Student: The target is an arthropod mitochondrial cytochrome b-c1 complex subunit Rieske, possibly just one domain of it.

Target sequence: PQLSSKDSPADRKGVSAVATYVAGVTAMYGLKAHLAHYVKYMSASKDVLAIATTEVNLSDIPEGKVSVIKWRGKPVFVYHRSQVTINQEKVINISQLRDPETDEARVQKPEWLVVIGVCTHLGCVPIPNSGIVPGGFYCPCHGSHYDASGRIRKGPAPTNLEIPTYRFVDDETILIG

Starting antibody Fv: VH: QVQLVQSGAEVKKPGSSVKVSCKASGYTRPGRRLHWVRQAPGQGLEWIGYIDPKYGNQEYNQKFKDKATITADESTNTAYMELSSLRSEDTAVYYCARLLSRKAYWGQGTLVTVSS VL: DIQMTQSPSTLSASVGDRVTITCSASSSVIYLHWYQQKPGKAPKLLIYTTHILSSGVPARFSGSGSGTEFTLTISSLQPDDFATYYCHQSSGKTHTFGQGTKVEVK

Predicted complex (target, then binder):
């Protein structure tokens, strides 16, 4: 008769379930606060943002050449395009493109293409001035071909090469980041 | 040698306009932005704005947006600045300049005198 | 537009003195430059990007600072250094000069 009058395991499970729920909610709230703090830190002072930028001296890049700059652990291609290359990319009918963009939408000055040199398929580094398009890019990992505006033209990559945030500080200097 | 040669001094009456030219030469690499900076007698430098002669892109100091109009002729590498509705406080030396992070080139300056 | 305020406006100094000029920006600036100007002449670039000496500028000139506060220092003033000095920011879409600091004899 004593066993039927003992506080059941259900009463202890009820208290334990509440404690588990409170601990779980507390842990989720703590994780949210930690993530919010990290995000705030990453968007912190302009001094931190200035460190995350890189300057490129354009006077060192001859016409027809691509300079490779490291930025945030990624290669960035800075391409000094010839007028022939510029004209080639301006006349492309964007309805024929897998990822439609005009060349005008991808550059700030026609002679300067700035792209992140990371293939949009699986992240290999494309080879400048290679592939089926003159002045384009070729990724040897799986055969993606990009045109001289960095737009995908052949192969498995689904989208165009990414354009990083950048601006012209002066005629001979861009700031990436 | 980058060289910036400006038009000569001007004497103007209040309410009129003036157009100053700046011809650039000697670029080893096409640099395109030409800046305008003014300096009133006994005063400091004030940046007015720039133009890129090839693309026509412009930026202006807000203070001068309704006073100055910057234009350019790419074929001659010449920039122009027109000042409208001149007043006596517009009396100043007006410089054109190529302002790069690592280098600066200045024209000789153009004195514009506004007097009745 | 980013506002640039120099201090002092005028500074009296003797040959051999250490001269310090400051420049404050209304918001953070990456590209801060220093110019020297003598009467009747166009400005001359001394220091670019805070601390790098322009070609031909003597080592007695130095620059420092970051963010919104910048300093030009002349370690031992020479007779050629009596002039007006301007800070110049080119970080934003527009440019701004400080109002100038005149370094004069005394």
């Amino acid at each position: 008769p004593q066993l039927s009058s003992k506080d059941s395991p259900a009463d202890r499970k009820g208290v334990s379930a509440v404690a588990t729920y409170v601990a779980g909610v507390t842990a989720m709230y703590g994780l949210k606060a930690h993530l919010a703090h990290y995000v705030k830190y990453m968007s912190a002072s302009k001094d931190v943002l200035a460190i995350a930028t890189t300057e490129v001296n354009l006077s060192d890049i001859p016409e027809g050449k691509v300079s490779v700059i490291k930025w945030r652990g990624k290669p960035v291609f800075v391409y000094h395009r010839s007028q022939v290359t510029i004209n080639q990319e301006k006349v492309i009918n964007i309805s024929q493109l897998r990822d439609p963009e005009t060349d005008e939408a991808r550059v700030q000055k026609p002679e300067w293409l700035v792209v992140i040199g990371v293939c949009t398929h699986l992240g290999c580094v494309p080879i400048p001035n290679s592939g089926i398009v003159p002045g384009g890019f070729y990724c040897p990992c799986h055969g993606s071909h990009y045109d001289a505006s960095g737009r995908i033209r052949k192969g498995p990559a689904p989208t165009n090469l990414e354009i990083p945030t950048y601006r012209f500080v002066d005629d001979e200097t861009i700031l990436i980041g | 040698q980058v060289q910036l040669v400006q038009s000569g001094a001007e004497v103007k009456k209040p309410g009129s306009s003036v157009k100053v030219s700046c011809k650039a030469s000697g670029y080893t690499r096409p640099g395109r932005r030409l800046h305008w900076v003014r300096q009133a007698p006994g005063q400091g430098l004030e940046w007015i704005g720039y133009i890129d002669p090839k693309y026509g892109n412009q930026e202006y100091n807000q203070k001068f947006k309704d006073k100055a109009t910057i234009t350019a002729d790419e074929s001659t590498n010449t920039a122009y600045m027109e000042l409208s509705s001149l007043r006596s406080e517009d009396t100043a030396v007006y410089y054109c300049a190529r302002l790069l992070s690592r280098k600066a080139y200045w024209g000789q300056g153009t004195l514009v005198t506004v007097s009745s | 537009d980013i506002q640039m305020t120099q201090s002092p406006s005028t500074l009296s100094a003797s040959v051999g003195d250490r001269v310090t000029i400051t420049c404050s920006a209304s918001s953070s600036v990456i590209y801060l430059h220093w110019y020297q100007q003598k009467p009747g002449k166009a400005p001359k670039l001394l220091i670019y990007t805070t601390h790098i000496l322009s070609s031909g500028v003597p080592a007695r000139f130095s620059g420092s600072g970051s963010g919104t506060e910048f300093t030009l220092t002349i370690s031992s003033l020479q007779p050629d250094d009596f002039a007006t000095y301007y800070c110049h920011q080119s970080s934003g879409k527009t440019h701004t000069f400080g109002q100038g600091t005149k370094v004069e004899v005394k």

Tutor: Every structure and binding outcome here comes from computation, not from experiment.

Student: Numbering sequentially along each chain, what does heavy-chain R33W in CDR-H1 do in the first round?

Tutor: It ranks far higher and becomes the running best. Arg33 hydrogen-bonds to the backbone of the target's Val169 but sits near the like-charged Lys109. Tryptophan gives up that bond and spreads across the target's Phe168 through Asp171, keeping a backbone hydrogen bond to Asp171. Heavy-chain Arg32 also switches its salt bridging from the target's Glu111 to Asp171 and Glu172. Broader packing and less repulsion probably both help.

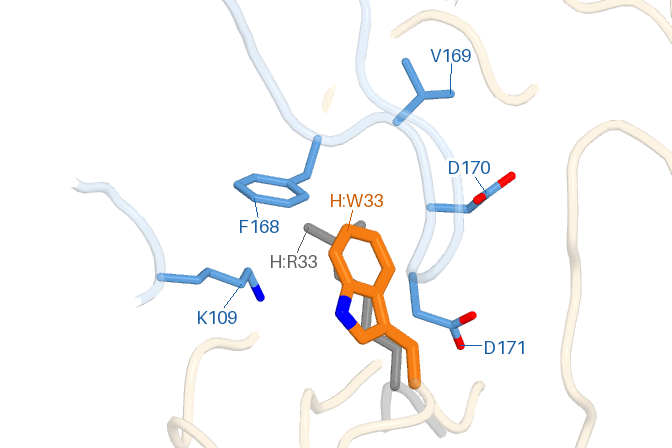
Heavy-chain R33W, with the old side chain gray, the new one orange, and target Lys109 and Phe168 through Asp171 blue. In every panel, a dashed line is a polar contact in that particular model; the text follows the consensus of the predictions, so the two can differ.

Student: And W33I at the same position?

Tutor: That is predicted to bind worse, so tryptophan stays. Isoleucine keeps the contacts with the target's Asp171 but loses Phe168, Val169 and Asp170. Both residues are uncharged, which suggests the ring's breadth matters in itself.

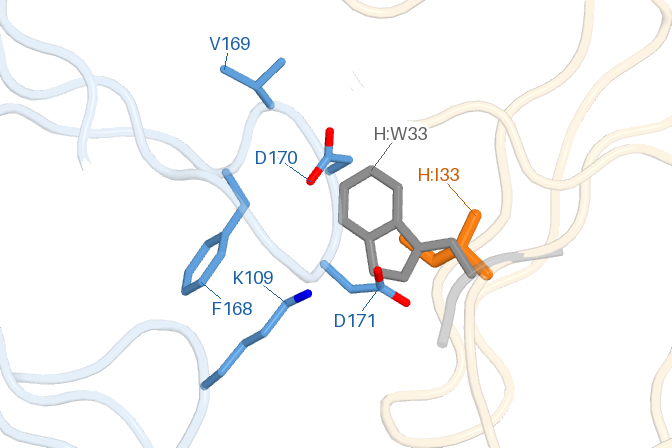
Heavy-chain W33I beside target Lys109 and Phe168 through Asp171.

Student: What about heavy-chain K54R in CDR-H2?

Tutor: It scores level with the running best and is not kept. Either residue forms a salt bridge with the target's Glu111, so the charge seems to count more than its shape.

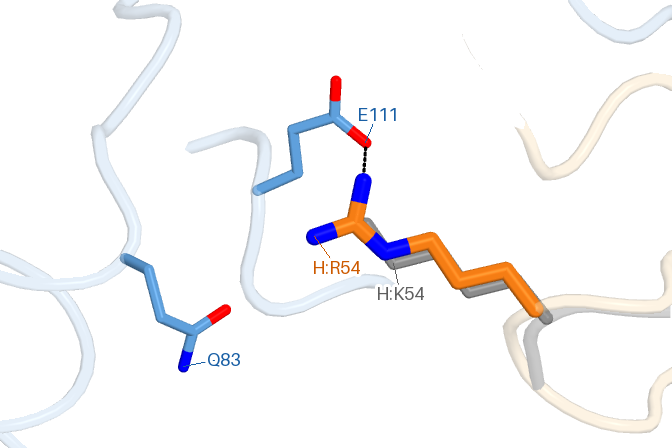
Heavy-chain K54R with target Gln83 and Glu111.

Student: How does heavy-chain L100T in CDR-H3 fare?

Tutor: It ranks higher and joins Trp33 in the running best. Leucine only rests against the target's Asp170, while threonine also touches Glu172 and hydrogen-bonds to it. A small hydroxyl-bearing residue plausibly suits this acidic loop better than a hydrocarbon. Nearby, heavy-chain Ser101 gains a hydrogen bond to the target's Thr173, though heavy-chain Arg32 loses its bridge to Glu172.

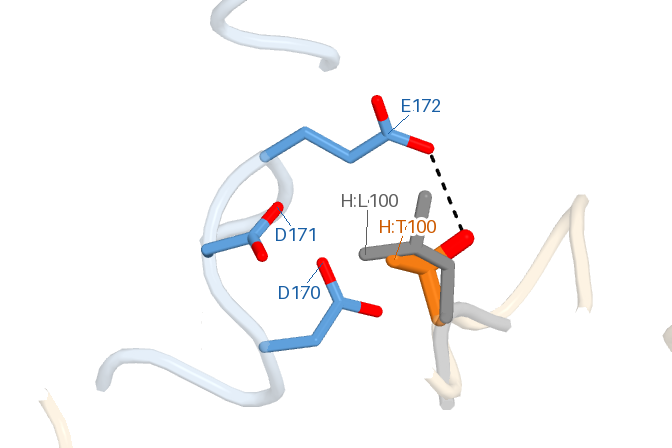
Heavy-chain L100T with target Asp170, Asp171 and Glu172.

Student: What happens with light-chain S91L in CDR-L3?

Tutor: The design is less likely to bind, by the model, and serine stays. Ser91 makes a backbone hydrogen bond to the target's Arg167, which leucine only grazes. Perhaps the larger side chain keeps the backbone from approaching.

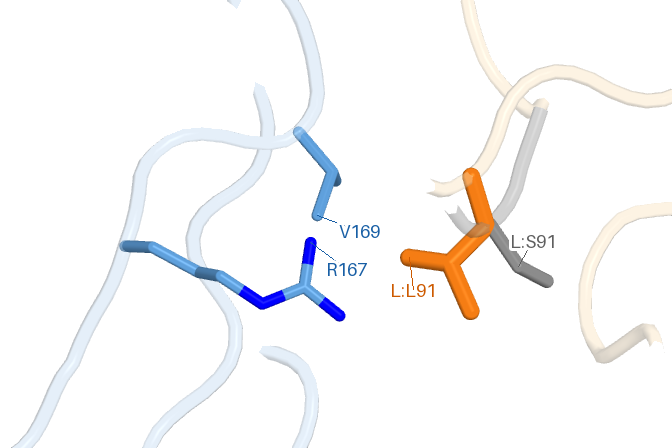
Heavy target side chains aside, this view shows light-chain S91L with target Arg167 and Val169.

Student: And light-chain Y31I in CDR-L1?

Tutor: It scores below the running best and is dropped. Tyrosine lies against the target's Glu55 and Val169 and hydrogen-bonds to Glu55. Isoleucine touches Glu55 and Leu175 but has no hydroxyl to offer. Heavy-chain Arg102 also loses its salt bridges to the target's Glu55 and Glu172, and the contacts gained elsewhere apparently fail to compensate.

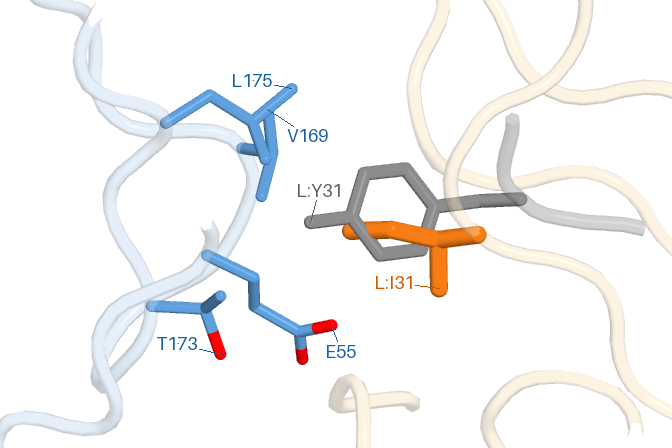
Light-chain Y31I with target Glu55, Val169, Thr173 and Leu175.

Student: What does heavy-chain K103R in CDR-H3 do?

Tutor: The ranking hardly moves, so lysine remains. Both positive side chains pair with the target's Glu172.

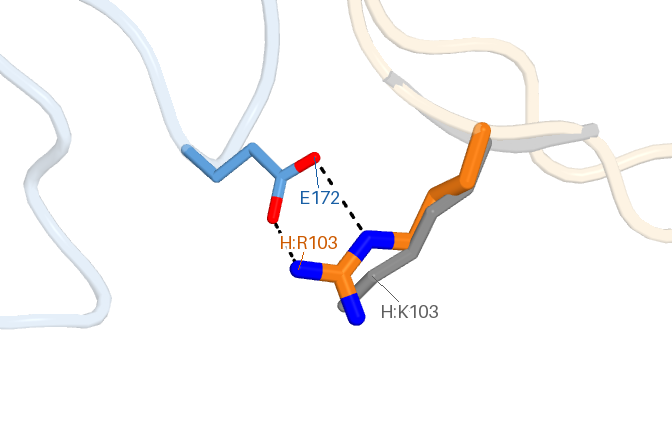
Heavy-chain K103R with target Glu172.

Student: How about light-chain I30L in CDR-L1?

Tutor: It is predicted to bind about as well and is not adopted. Isoleucine brushes the target's Thr53 and Leu175, and leucine only Leu175, so little seems at stake. A new salt bridge from heavy-chain Arg29 to the target's Glu111 brings no evident benefit.

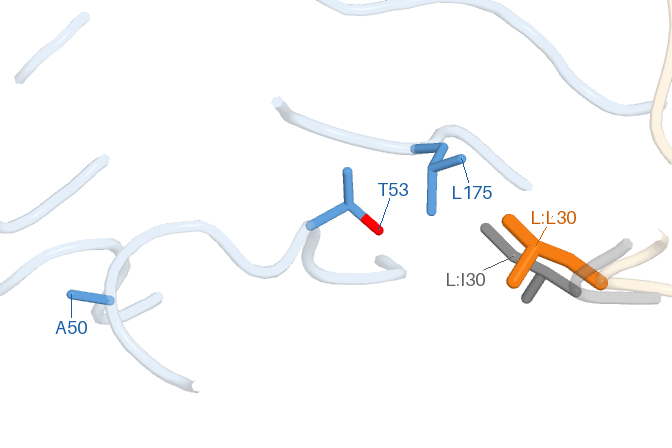
Light-chain I30L with target Ala50, Thr53 and Leu175.

Student: What comes of heavy-chain R98K in CDR-H3?

Tutor: It ranks far lower, and arginine stays. Arg98 bridges both Asp171 and Glu172 on the target, whereas lysine holds only Asp171. Heavy-chain Thr100 and Arg102 lose their bonds to Glu172 too, and light-chain Tyr31 loses its bond to the target's Glu55. Arginine's broad, forked tip can span neighboring carboxylates and may organize this whole network.

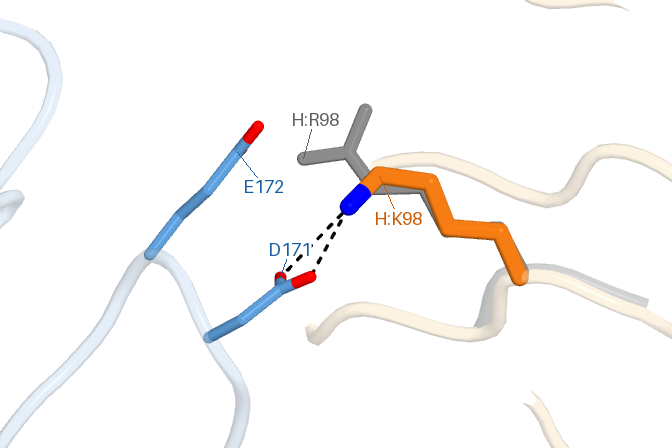
Heavy-chain R98K with target Asp171 and Glu172.

Student: And heavy-chain S101L, in the same loop?

Tutor: The score is essentially unchanged, so serine is retained. Its hydroxyl bonds to the target's Asp170 and Thr173. Leucine instead nestles against Val169 and Thr173, preserving the backbone bond to Asp170. That packing may offset the lost polar contacts, which include those from heavy-chain Thr100 and Arg102 to the target's Glu172.

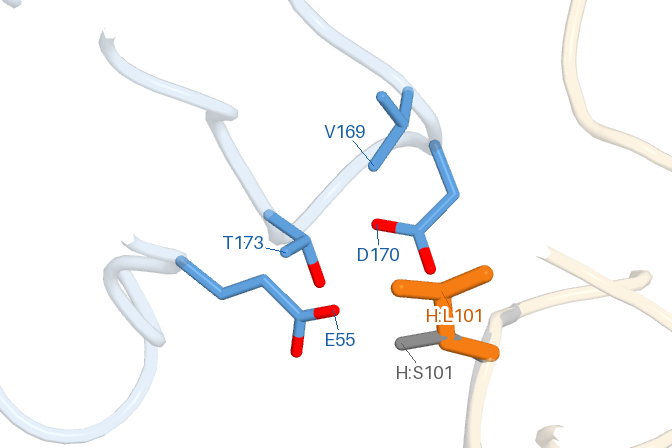
Heavy-chain S101L with target Glu55, Val169, Asp170 and Thr173.

Student: What if that substitution is S101Y instead?

Tutor: Predicted binding is much worse, and it is discarded. Tyrosine keeps the backbone bond to the target's Asp170, but loses serine's side-chain bonds and leans on Glu55 and Thr173. Heavy-chain Arg102 loses its bonds to those very residues. Since leucine is tolerated, the likely trouble is a bulky ring crowding out its neighbor.

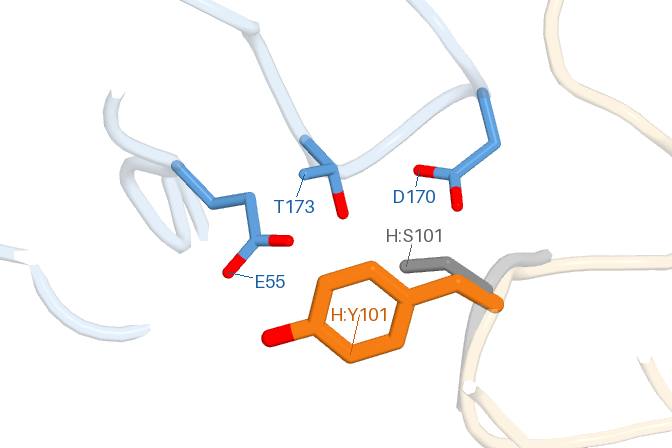
Heavy-chain S101Y with target Glu55, Asp170 and Thr173, the old binder overlaid on the new pose.

Student: How does light-chain S27N in CDR-L1 do?

Tutor: It ranks about the same and is left out. Neither residue makes lasting contact with the target.

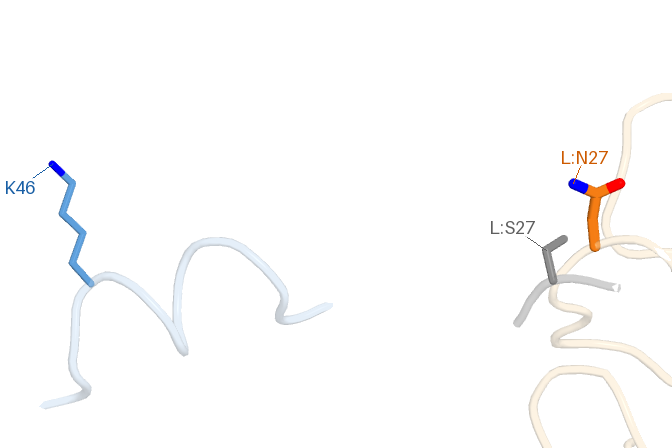
Light-chain S27N with target Lys46.

Student: And heavy-chain D52Q in CDR-H2?

Tutor: By the model, it is less likely to bind, so aspartate stays. The salt bridge to the target's Lys109 becomes a hydrogen bond from a neutral amide, presumably a weaker attraction.

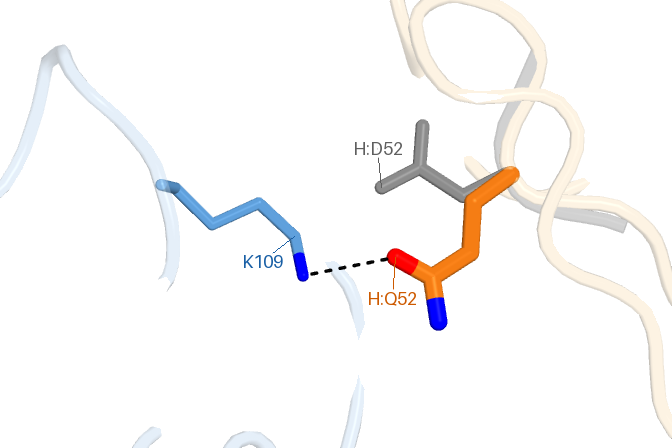
Heavy-chain D52Q with target Lys109.

Student: What does light-chain Y31K do?

Tutor: It scores far below the running best and is rejected. Lysine replaces tyrosine's hydrogen bond to the target's Glu55 with a salt bridge, but loses Val169, and the pose shifts. Heavy-chain Arg102 lets go of the target's Glu55, Glu172 and Thr173. Lysine may compete for Glu55, but isoleucine also disrupts Arg102, so tyrosine itself seems to support the arrangement.

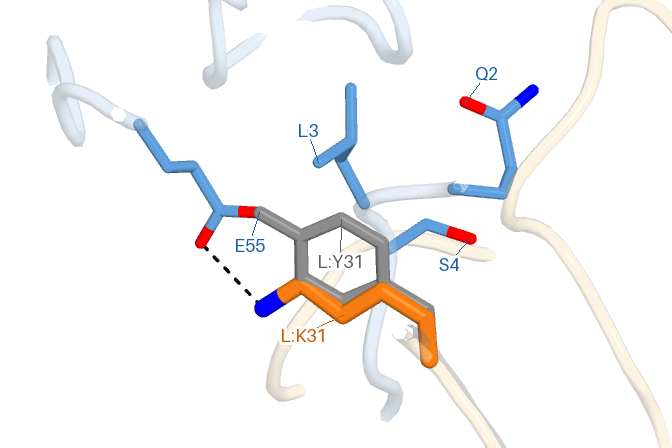
Light-chain Y31K with target Gln2, Leu3, Ser4 and Glu55, the old binder overlaid on the new pose.

Student: What about heavy-chain Y55R in CDR-H2?

Tutor: It ranks lower, so tyrosine remains. The ring lies along the target's Lys109 and Pro110, with a hydrogen bond to Glu111. Arginine touches only Lys109, probably a poor partner given their shared charge.

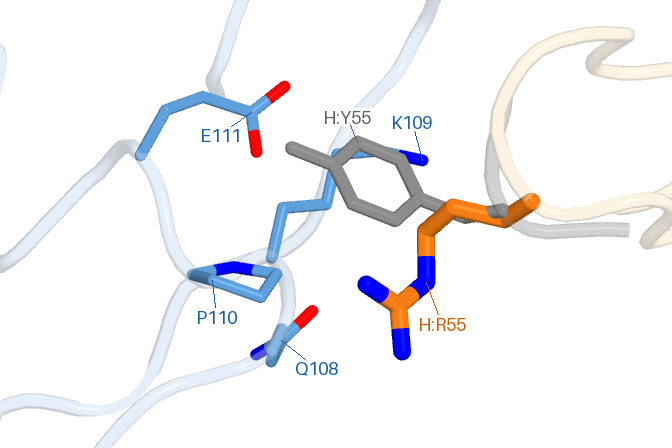
Heavy-chain Y55R with target Gln108 through Glu111.

Student: And heavy-chain T100P in CDR-H3?

Tutor: It is predicted to bind far worse, and threonine stays. Proline loses the packing and hydrogen bond with the target's Glu172 and only skims Asp170. Heavy-chain Arg32 picks up Glu172, but heavy-chain Arg102 loses its bond to the target's Thr173. Proline lacks a hydroxyl, and its rigid backbone may also distort the loop.

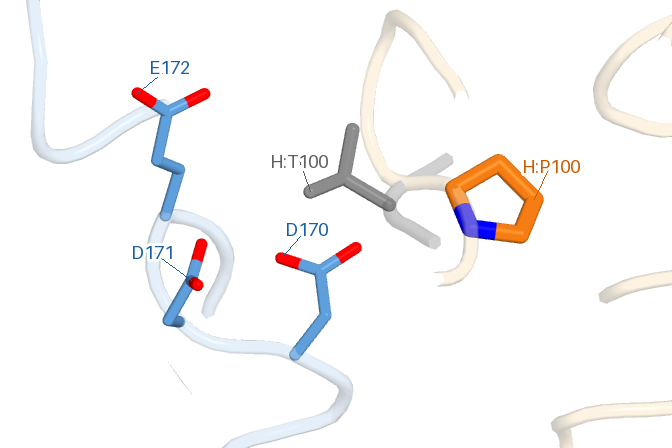
Heavy-chain T100P with target Asp170, Asp171 and Glu172.

Student: How does light-chain S28N in CDR-L1 turn out?

Tutor: It scores on a par with the running best and is not carried forward. Neither serine nor asparagine steadily engages the target.

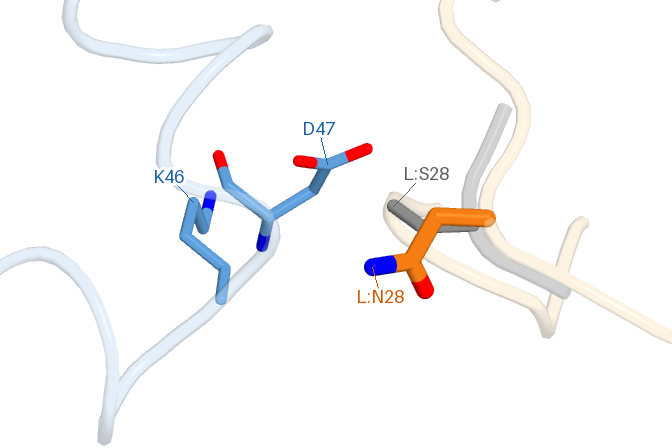
Light-chain S28N with target Lys46 and Asp47.

Student: Which design is best overall?

Tutor: The one with heavy-chain R33W and L100T. It ranks far above the start, with a moderately confident predicted interface.

Its sequence: VH: QVQLVQSGAEVKKPGSSVKVSCKASGYTRPGRWLHWVRQAPGQGLEWIGYIDPKYGNQEYNQKFKDKATITADESTNTAYMELSSLRSEDTAVYYCARLTSRKAYWGQGTLVTVSS VL: DIQMTQSPSTLSASVGDRVTITCSASSSVIYLHWYQQKPGKAPKLLIYTTHILSSGVPARFSGSGSGTEFTLTISSLQPDDFATYYCHQSSGKTHTFGQGTKVEVK

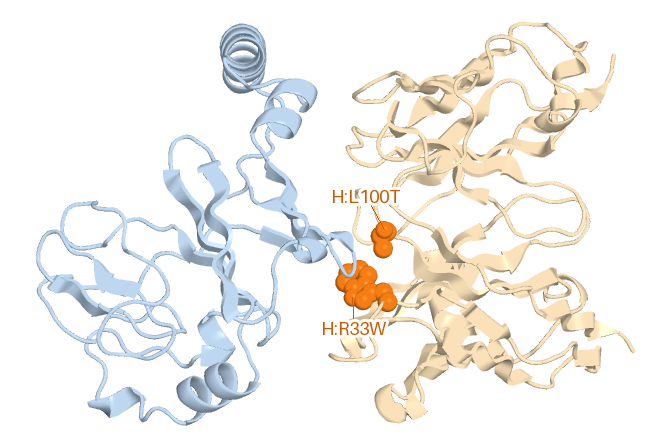
The final complex, with the target pale blue, the binder pale orange and the changed side chains as orange spheres.

Student: So what does this target want from a binder?

Tutor: The predictions favor a firm hold on its acidic Asp170 to Glu172 loop and the strand leading into it. On the heavy chain, that means a broad aromatic at 33, arginine specifically at 98, a small hydrogen-bonding residue like threonine at 100, and a positive charge at 103. Serine or leucine serves at 101. Heavy-chain Arg32 also pairs with the target's Asp171, and Arg102 links its Glu55 and Glu172, though neither is substituted here.

For the target's Lys109 to Glu111 loop, they favor heavy-chain aspartate at 52, lysine or arginine at 54, and tyrosine at 55. On the light chain, they favor Tyr31 against the target's Glu55 and Val169, and Ser91 beside its Arg167. Conservative changes at light-chain 27, 28 and 30 matter little.

They disfavor positive charge beside the target's Lys109, proline at heavy-chain 100, a bulky ring at heavy-chain 101, and a new salt bridge that comes at the cost of the surrounding network.